Biochemist: The target is a DUF6950 family protein from Sedimenticola selenatireducens, possibly a single domain of it: MMRLDGWEKRLMELLQAAHDRPFEWGNHDCALFAAAGVLAITGNDVAADVRGHYSSAKGALKVLKTLGMADLESATTHLLGNPVDTRLAGRGDVVLVETANGPTLAICAGIYAFAPGEKGSIAMARHAWRNAWKVG

The starting antibody Fv, numbered sequentially along each chain, is: VH: QVQLVQSGAEVKKPGSSVKVSCKASGYTFTISKIHWVRQAPGQGLEWIGYIYPLLDSIEYNQKFKDKATITADESTNTAYMELSSLRSEDTAVYYCARSRSGRYYWGQGTLVTVSS VL: DIQMTQSPSTLSASVGDRVTITCSASSSLLALHWYQQKPGKAPKLLIYTTSKLQSGVPARFSGSGSGTEFTLTISSLQPDDFATYYCHQNYSPHQTFGQGTKVEVK

This is the structural model for those sequences.
Amino acid sequence: MMRLDGWEKRLMELLQAAHDRPFEWGNHDCALFAAAGVLAITGNDVAADVRGHYSSAKGALKVLKTLGMADLESATTHLLGNPVDTRLAGRGDVVLVETANGPTLAICAGIYAFAPGEKGSIAMARHAWRNAWKVG
Amino acid sequence: QVQLVQSGAEVKKPGSSVKVSCKASGYTFTISKIHWVRQAPGQGLEWIGYIYPLLDSIEYNQKFKDKATITADESTNTAYMELSSLRSEDTAVYYCARSRSGRYYWGQGTLVTVSS
Amino acid sequence: DIQMTQSPSTLSASVGDRVTITCSASSSLLALHWYQQKPGKAPKLLIYTTSKLQSGVPARFSGSGSGTEFTLTISSLQPDDFATYYCHQNYSPHQTFGQGTKVEVK
């Protein structure tokens, strides 16, 4: 998949709109936010068939199982290709970040990657990134 | 290769019901949503609802929740929409559409005419 | 539900004209789709995900926009392009269409 002309502005607008938007399973969670990044940057809506179809962590896992995916890392690799070294992640790429609640997906914005948190976006520094996928 | 073939035009009296079929081929039926969309004469497109067999999910536009019933038969790869208590304002072309990556692939449409 | 408003509702144009149709959403969208419909026919996908051209669609069609404002442009109108155009959002489970823009012969 290729990046769209003007992807930088689309990414900036996505990040700005998400800043105060609270986490919500099935509408604004780490996987759907990463997919929204892919959509904004490349025009490919990789989450179109799952958005709105779960409302909990257990529901999310059931959807992954029904689609034949073991976890978020497997699903991301299936959609975006093999991961790369996190030092190669640039703006708009997807990263996997280790957190106290387990691994989570985030959008790289440069120095930080962002994911939905309870009261809005949370920033996660590069040293916490475990995997990266090029977008486009 | 994806085809959605709808049942033929219907002429119905007020108060009756009609069941429109939408037979799908060229893809794995269960993995895509089938949407229903109405277009009254000279009017725009109006979303009625969808069925998503993979996740056992059905969703309706609130305007149509007491008018339309959407079902599917996976053994025949066919979706159905039943309209109840027909009125003259239900006269419209009714489309089914498969969504793939958020894009609609439309059936040919079924004209339902409700006249007294 | 996300309301979609197209402008203009009707547009009179001549072959060779540059035509621009706008679609405004009541909430910010990441993308939307554009469909063409001719009388007696099902809608046909033209542009998906704001700016991507569907296979078989002539290059004179283009789409752009972000946030709440999106446009469909026909760079040089051809006789085959007189039709009604609809924008469509399917980002949320509840789908919505714009009311349509009819492009007519001037």

Where do they meet?

Structural biologist: The site spans target helices carrying L14, A36, L39 and T66, and loops carrying G43, N44, R51 and H53. VH gathers around H53 and nearby D49, while VL covers L39, G43 and R51. All structures and binding effects here are calculated and would need testing in the laboratory.

Biochemist: Round one combines VH S57Y with VL L30E and S51M. L30 rests against target L14, A36 and L39, while the serines graze target H53 and L4, respectively. What happens?

Structural biologist: The set is computed to be unfavorable, with no reliable pose. Putting a charge on that hydrophobic patch may be costly, but the three changes can't be separated. The start remains the working design.

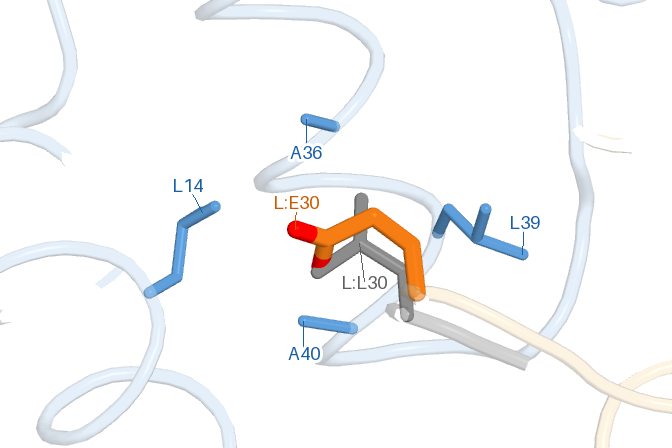
VL L30E near target L14, A36, L39 and A40, with the old side chain gray, the new orange and target residues blue. Throughout, dashed lines are the polar contacts of just the one model drawn; only those that persist from model to model count as bonds in the text.

Biochemist: What about VH S101N with VL P93K? S101 skims target D45, A48 and D49; P93 skims target R51 and G52.

Structural biologist: The pair comes out ahead in the prediction and is kept. N101 hydrogen-bonds to target D49 through its own backbone, and K93 lies against target G52. Either firmer contact could account for the gain.

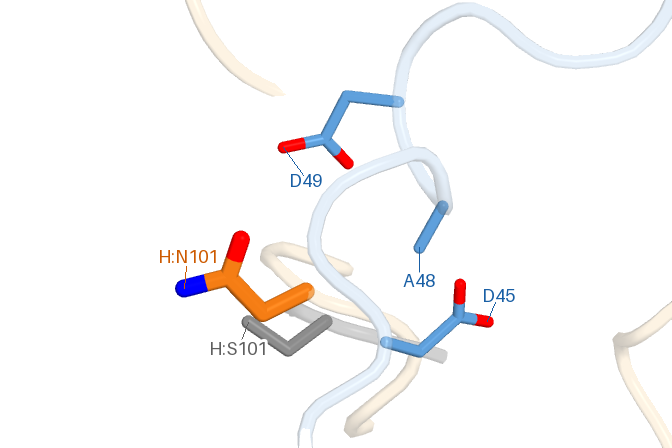
VH S101N beside target D45, A48 and D49.

Biochemist: VH Y52 lies against target D49 and H53 and hydrogen-bonds to the D49 backbone. How does Y52D fare?

Structural biologist: It is predicted to be severely damaging, and the pose becomes uncertain. Aspartate probably fails by removing the ring's packing and placing a negative charge near D49. Tyrosine stays.

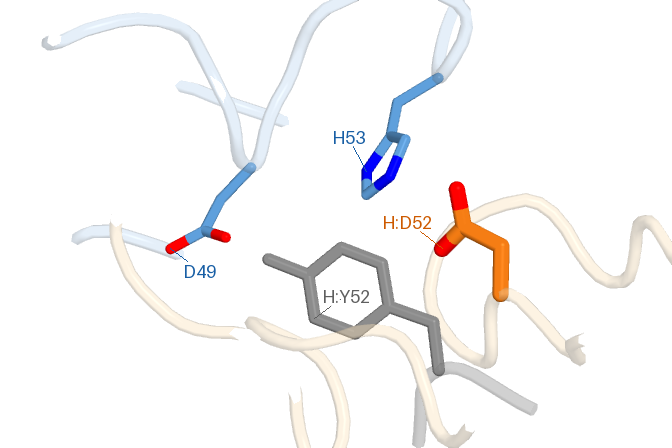
VH Y52D beside target D49 and H53.

Biochemist: And VL N90H, where asparagine only brushes target R51?

Structural biologist: The predicted effect is neutral, so it isn't adopted. Histidine brushes target D45 instead, and VL A31 loses contact with target L39. Neither residue at position 90 seems to contribute much.

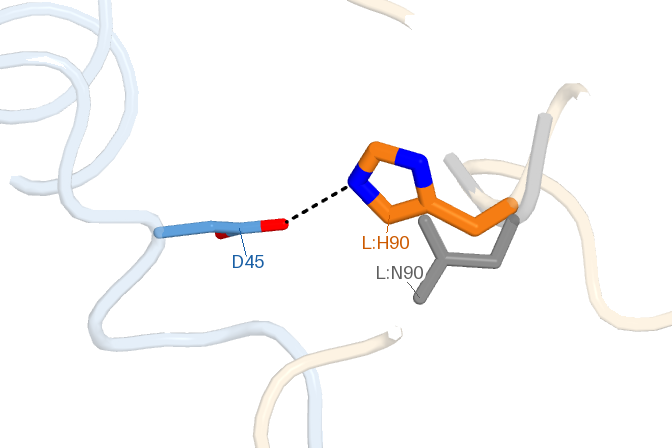
VL N90H near target D45.

Biochemist: Round five makes VL L30G, A31Y and K52H. L30 touches target A36 and L39, and A31 touches L39. K52 lies against target G43 and hydrogen-bonds to N44 and the T42 backbone.

Structural biologist: The calculation strongly disfavors the trio, which is dropped without a dependable pose. Glycine gives up packing, tyrosine may crowd the interface, and histidine lacks lysine's reach; any could be responsible.

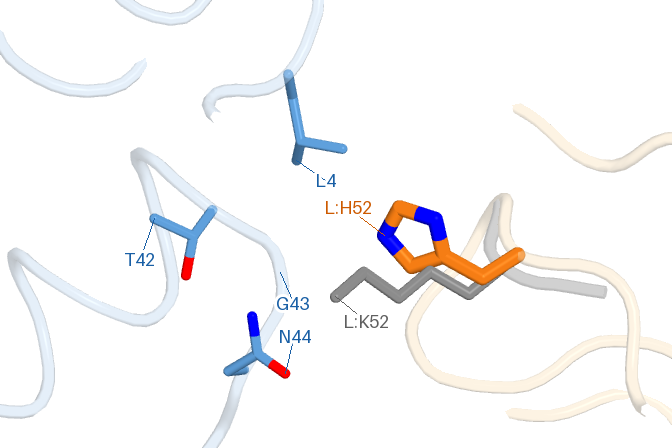
VL K52H, overlaid on the earlier design's pose, with target L4, T42, G43 and N44.

Biochemist: Next come VH L55M and N101G. L55 contacts target H53, V63 and T66, and N101 has its backbone bond to target D49.

Structural biologist: They are predicted to be tolerated, without a gain, so the working design stands. Methionine keeps H53 and V63 but loses T66. Glycine retains the D49 bond, which needs no side chain.

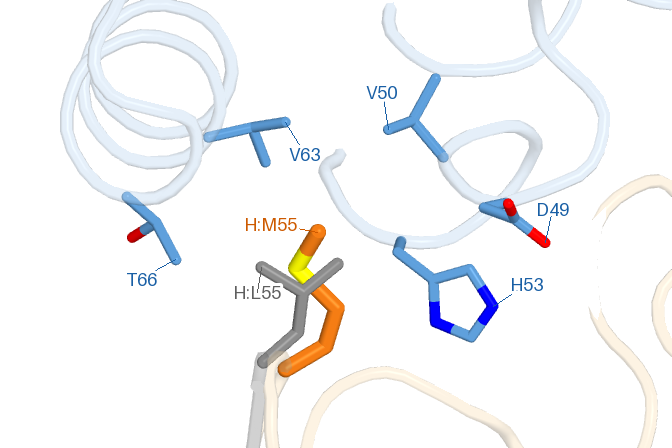
VH L55M with target D49, V50, H53, V63 and T66.

Biochemist: How about VH G102N with VL Y91Q? G102 hardly reaches target A48 and D49. Y91 lies against target L39 and R51, with a backbone hydrogen bond to R51.

Structural biologist: That pair falls far behind in the prediction and is discarded, with no trustworthy pose. Losing the aromatic surface against L39 and R51 is a plausible cause, though this round doesn't isolate it.

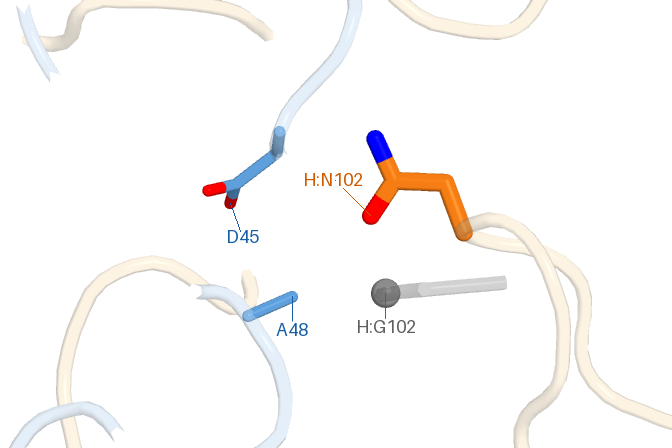
VH G102N, overlaid on the earlier design's pose, with target D45 and A48.

Biochemist: Round eight takes VH R100K and G102N with VL L30Q. R100 grazes target D49, G102 grazes A48 and D49, and L30 sits on target A36 and L39.

Structural biologist: This is computed to be highly favorable and becomes the working design. K100 forms a salt bridge with target D49, and N102 hydrogen-bonds to target D45. Q30 keeps leucine's packing and adds a bond to the target A36 backbone. Together these seem to outweigh the contacts lost from VL A31 to target L39 and VL T49 to target G43. It also points to Y91Q as the likelier problem in round seven.

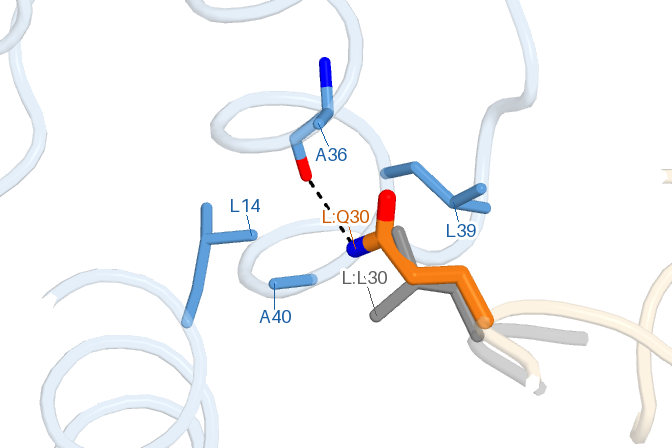
VL L30Q with target L14, A36, L39 and A40.

Biochemist: VL A31 now only skims target L39. What does A31I do?

Structural biologist: It is predicted to be advantageous and is carried forward. Isoleucine restores packing against L39, presumably because its larger hydrophobic side chain spans the gap. VL K52 also gains hydrogen bonds to target N44 and the G43 backbone.

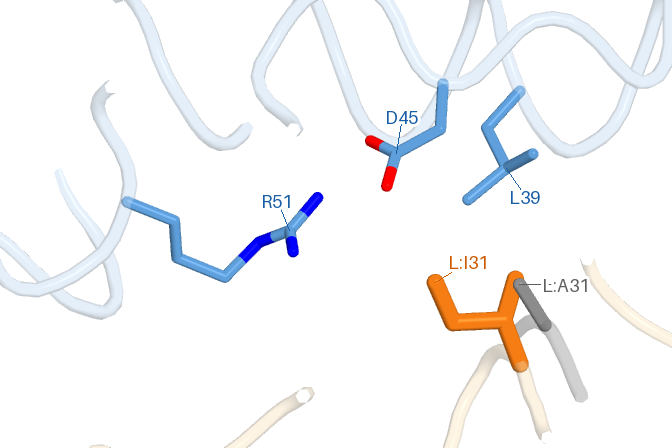
VL A31I with target L39, D45 and R51.

Biochemist: And VL L29V? That leucine has no lasting contact with the target.

Structural biologist: The predicted effect is strongly negative, so leucine stays. Valine makes no lasting contact either, leaving the result unexplained by the interface. Perhaps L29 supports the loop that presents VL Q30 and I31.

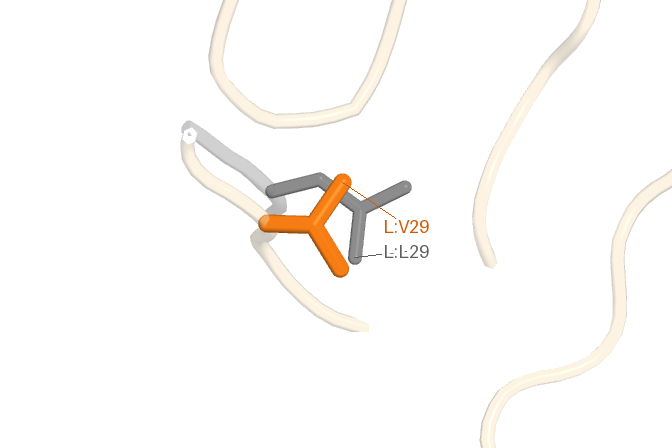
VL L29V, with no target residue close enough to draw.

Biochemist: VH N102 hydrogen-bonds to target D45. What if N102Q lengthens it by one carbon?

Structural biologist: It comes out far behind in the prediction and is rejected. Glutamine keeps that bond and adds packing on target D45 and A48, while VL K93 gains a bond to the target G52 backbone. But VH N101 loses its backbone bond to target D49, so the extra length may displace the loop.

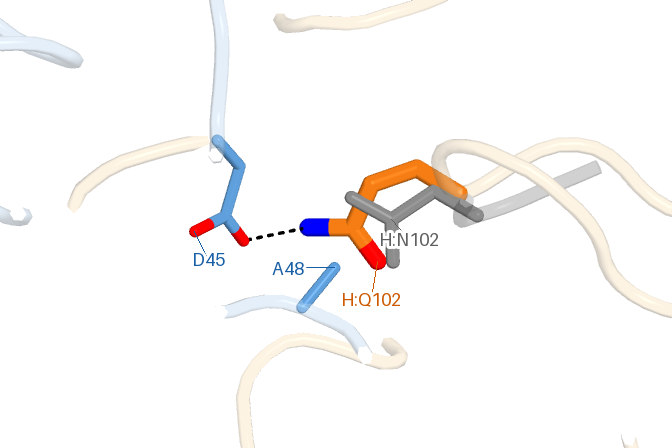
VH N102Q beside target D45 and A48.

Biochemist: Then VH Y50L, where tyrosine both lies against target H53 and hydrogen-bonds to it?

Structural biologist: The calculation favors it, and it joins the working design. Leucine keeps only the packing, and VH Y52 loses its bond to the target D49 backbone. However, VH K33 now contacts D49 and bonds to the target backbone at A48 and D49. The smaller neighbor may give that lysine room.

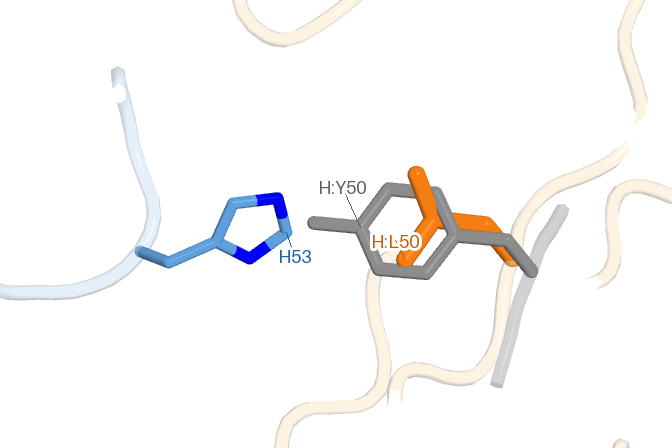
VH Y50L beside target H53.

Biochemist: Round thirteen combines VH I31K and L50Y with VL S92Y. Of the old residues, only L50 steadily touches the target, at H53.

Structural biologist: The combination is computed to be unfavorable and is left out. Y50 contacts H53, while the other two still make no stable contact. VH Y52 regains its bond, but VH K33 loses its hold on target A48 and D49. That fits the crowding idea, though the other changes may contribute.

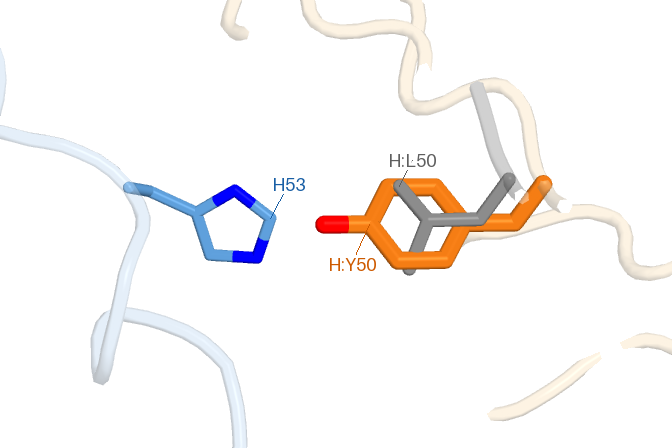
VH L50Y beside target H53.

Biochemist: What of VH I58L, at a position with no persistent target contact?

Structural biologist: It comes out level in the prediction, so isoleucine remains. Leucine doesn't engage the target either. VH Y52 gains a bond to the target D49 backbone as VH K33 loses one, apparently an even trade.

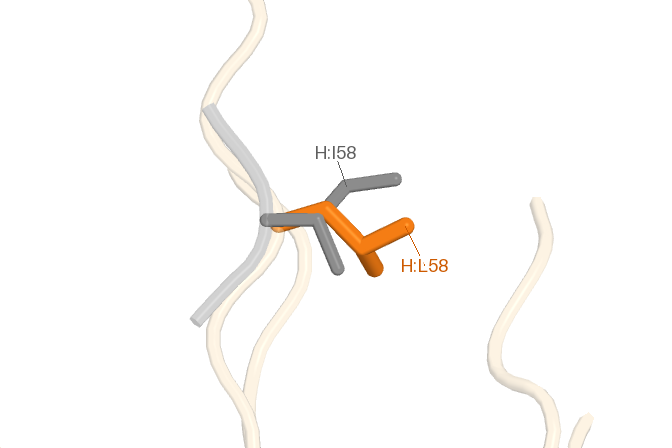
VH I58L, with no target residue near enough to draw.

Biochemist: Now VH L50Y with VL Q95N. L50 rests on target H53; Q95 has no regular target contact.

Structural biologist: The predicted effect is very negative, and neither is kept. Tyrosine hydrogen-bonds to H53 and VH Y52 bonds to the target D49 backbone, yet VH K33 again loses A48 and D49. N95 makes no stable contact, so any part it plays is probably indirect.

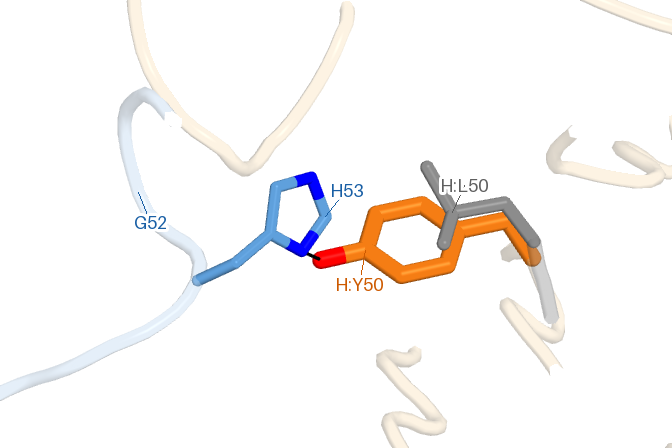
VH L50Y with target G52 and H53.

Biochemist: And VH K100P with VL I31N? K100 makes the salt bridge to target D49, and I31 lies against target L39.

Structural biologist: They are predicted to be highly damaging, with no credible pose, and are dropped. Proline removes the charge and constrains the loop, while asparagine offers a polar group to a hydrophobic surface. Either could explain it.

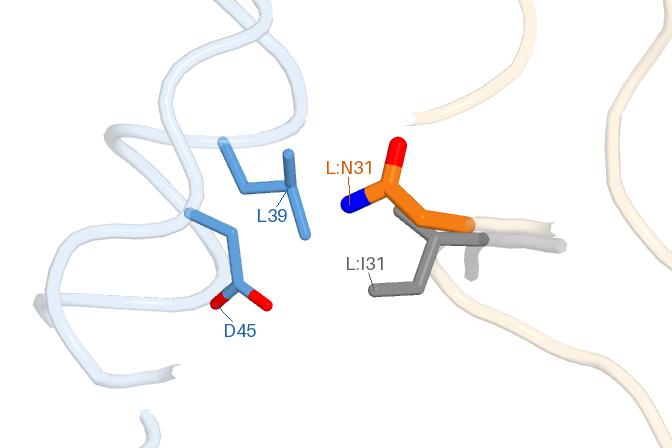
VL I31N, overlaid on the earlier design's pose, with target L39 and D45.

Biochemist: Which design is best overall?

Structural biologist: The one from round twelve, far ahead of the start in the prediction and with a confidently modelled interface. It carries VH Y50L, R100K, S101N and G102N, and VL L30Q, A31I and P93K: VH: QVQLVQSGAEVKKPGSSVKVSCKASGYTFTISKIHWVRQAPGQGLEWIGLIYPLLDSIEYNQKFKDKATITADESTNTAYMELSSLRSEDTAVYYCARSKNNRYYWGQGTLVTVSS VL: DIQMTQSPSTLSASVGDRVTITCSASSSLQILHWYQQKPGKAPKLLIYTTSKLQSGVPARFSGSGSGTEFTLTISSLQPDDFATYYCHQNYSKHQTFGQGTKVEVK

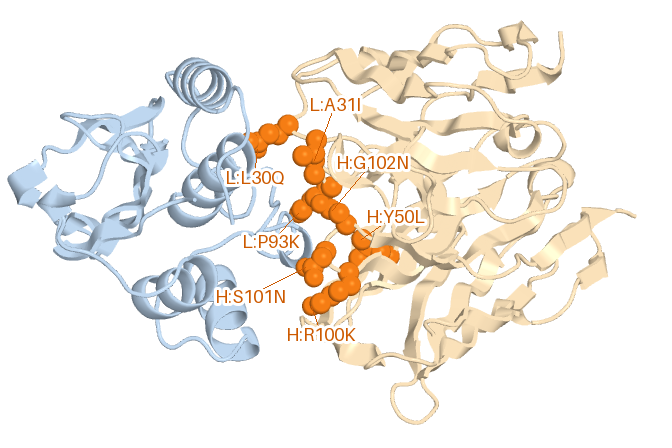
The final complex, target pale blue and binder pale orange, with side chains that differ from the start as orange spheres.

Biochemist: So what does this target want from a binder?

Structural biologist: At target D45 and D49, the predictions favor positive charge and well-placed hydrogen bonds: lysines at VH 33 and 100, the backbone of VH 101, and a short amide at VH 102. Around target H53, they favor tyrosine at VH 52, a more compact leucine at VH 50, and a hydrophobic side chain at VH 55, which also reaches target V63.

At target A36 and L39, they favor hydrophobic isoleucine at VL 31 beside a VL 30 glutamine that both packs and hydrogen-bonds. VL Y91 covers target R51, and VL K52 bonds to target G43 and N44. Support for Q30, Y91 and K52 in VL, and for VH K100, comes only from combined changes.

The predictions argue against aspartate at VH 52, extra length at VH 102, a return to tyrosine at VH 50, and shortening VL L29, even though it makes no steady contact with the target.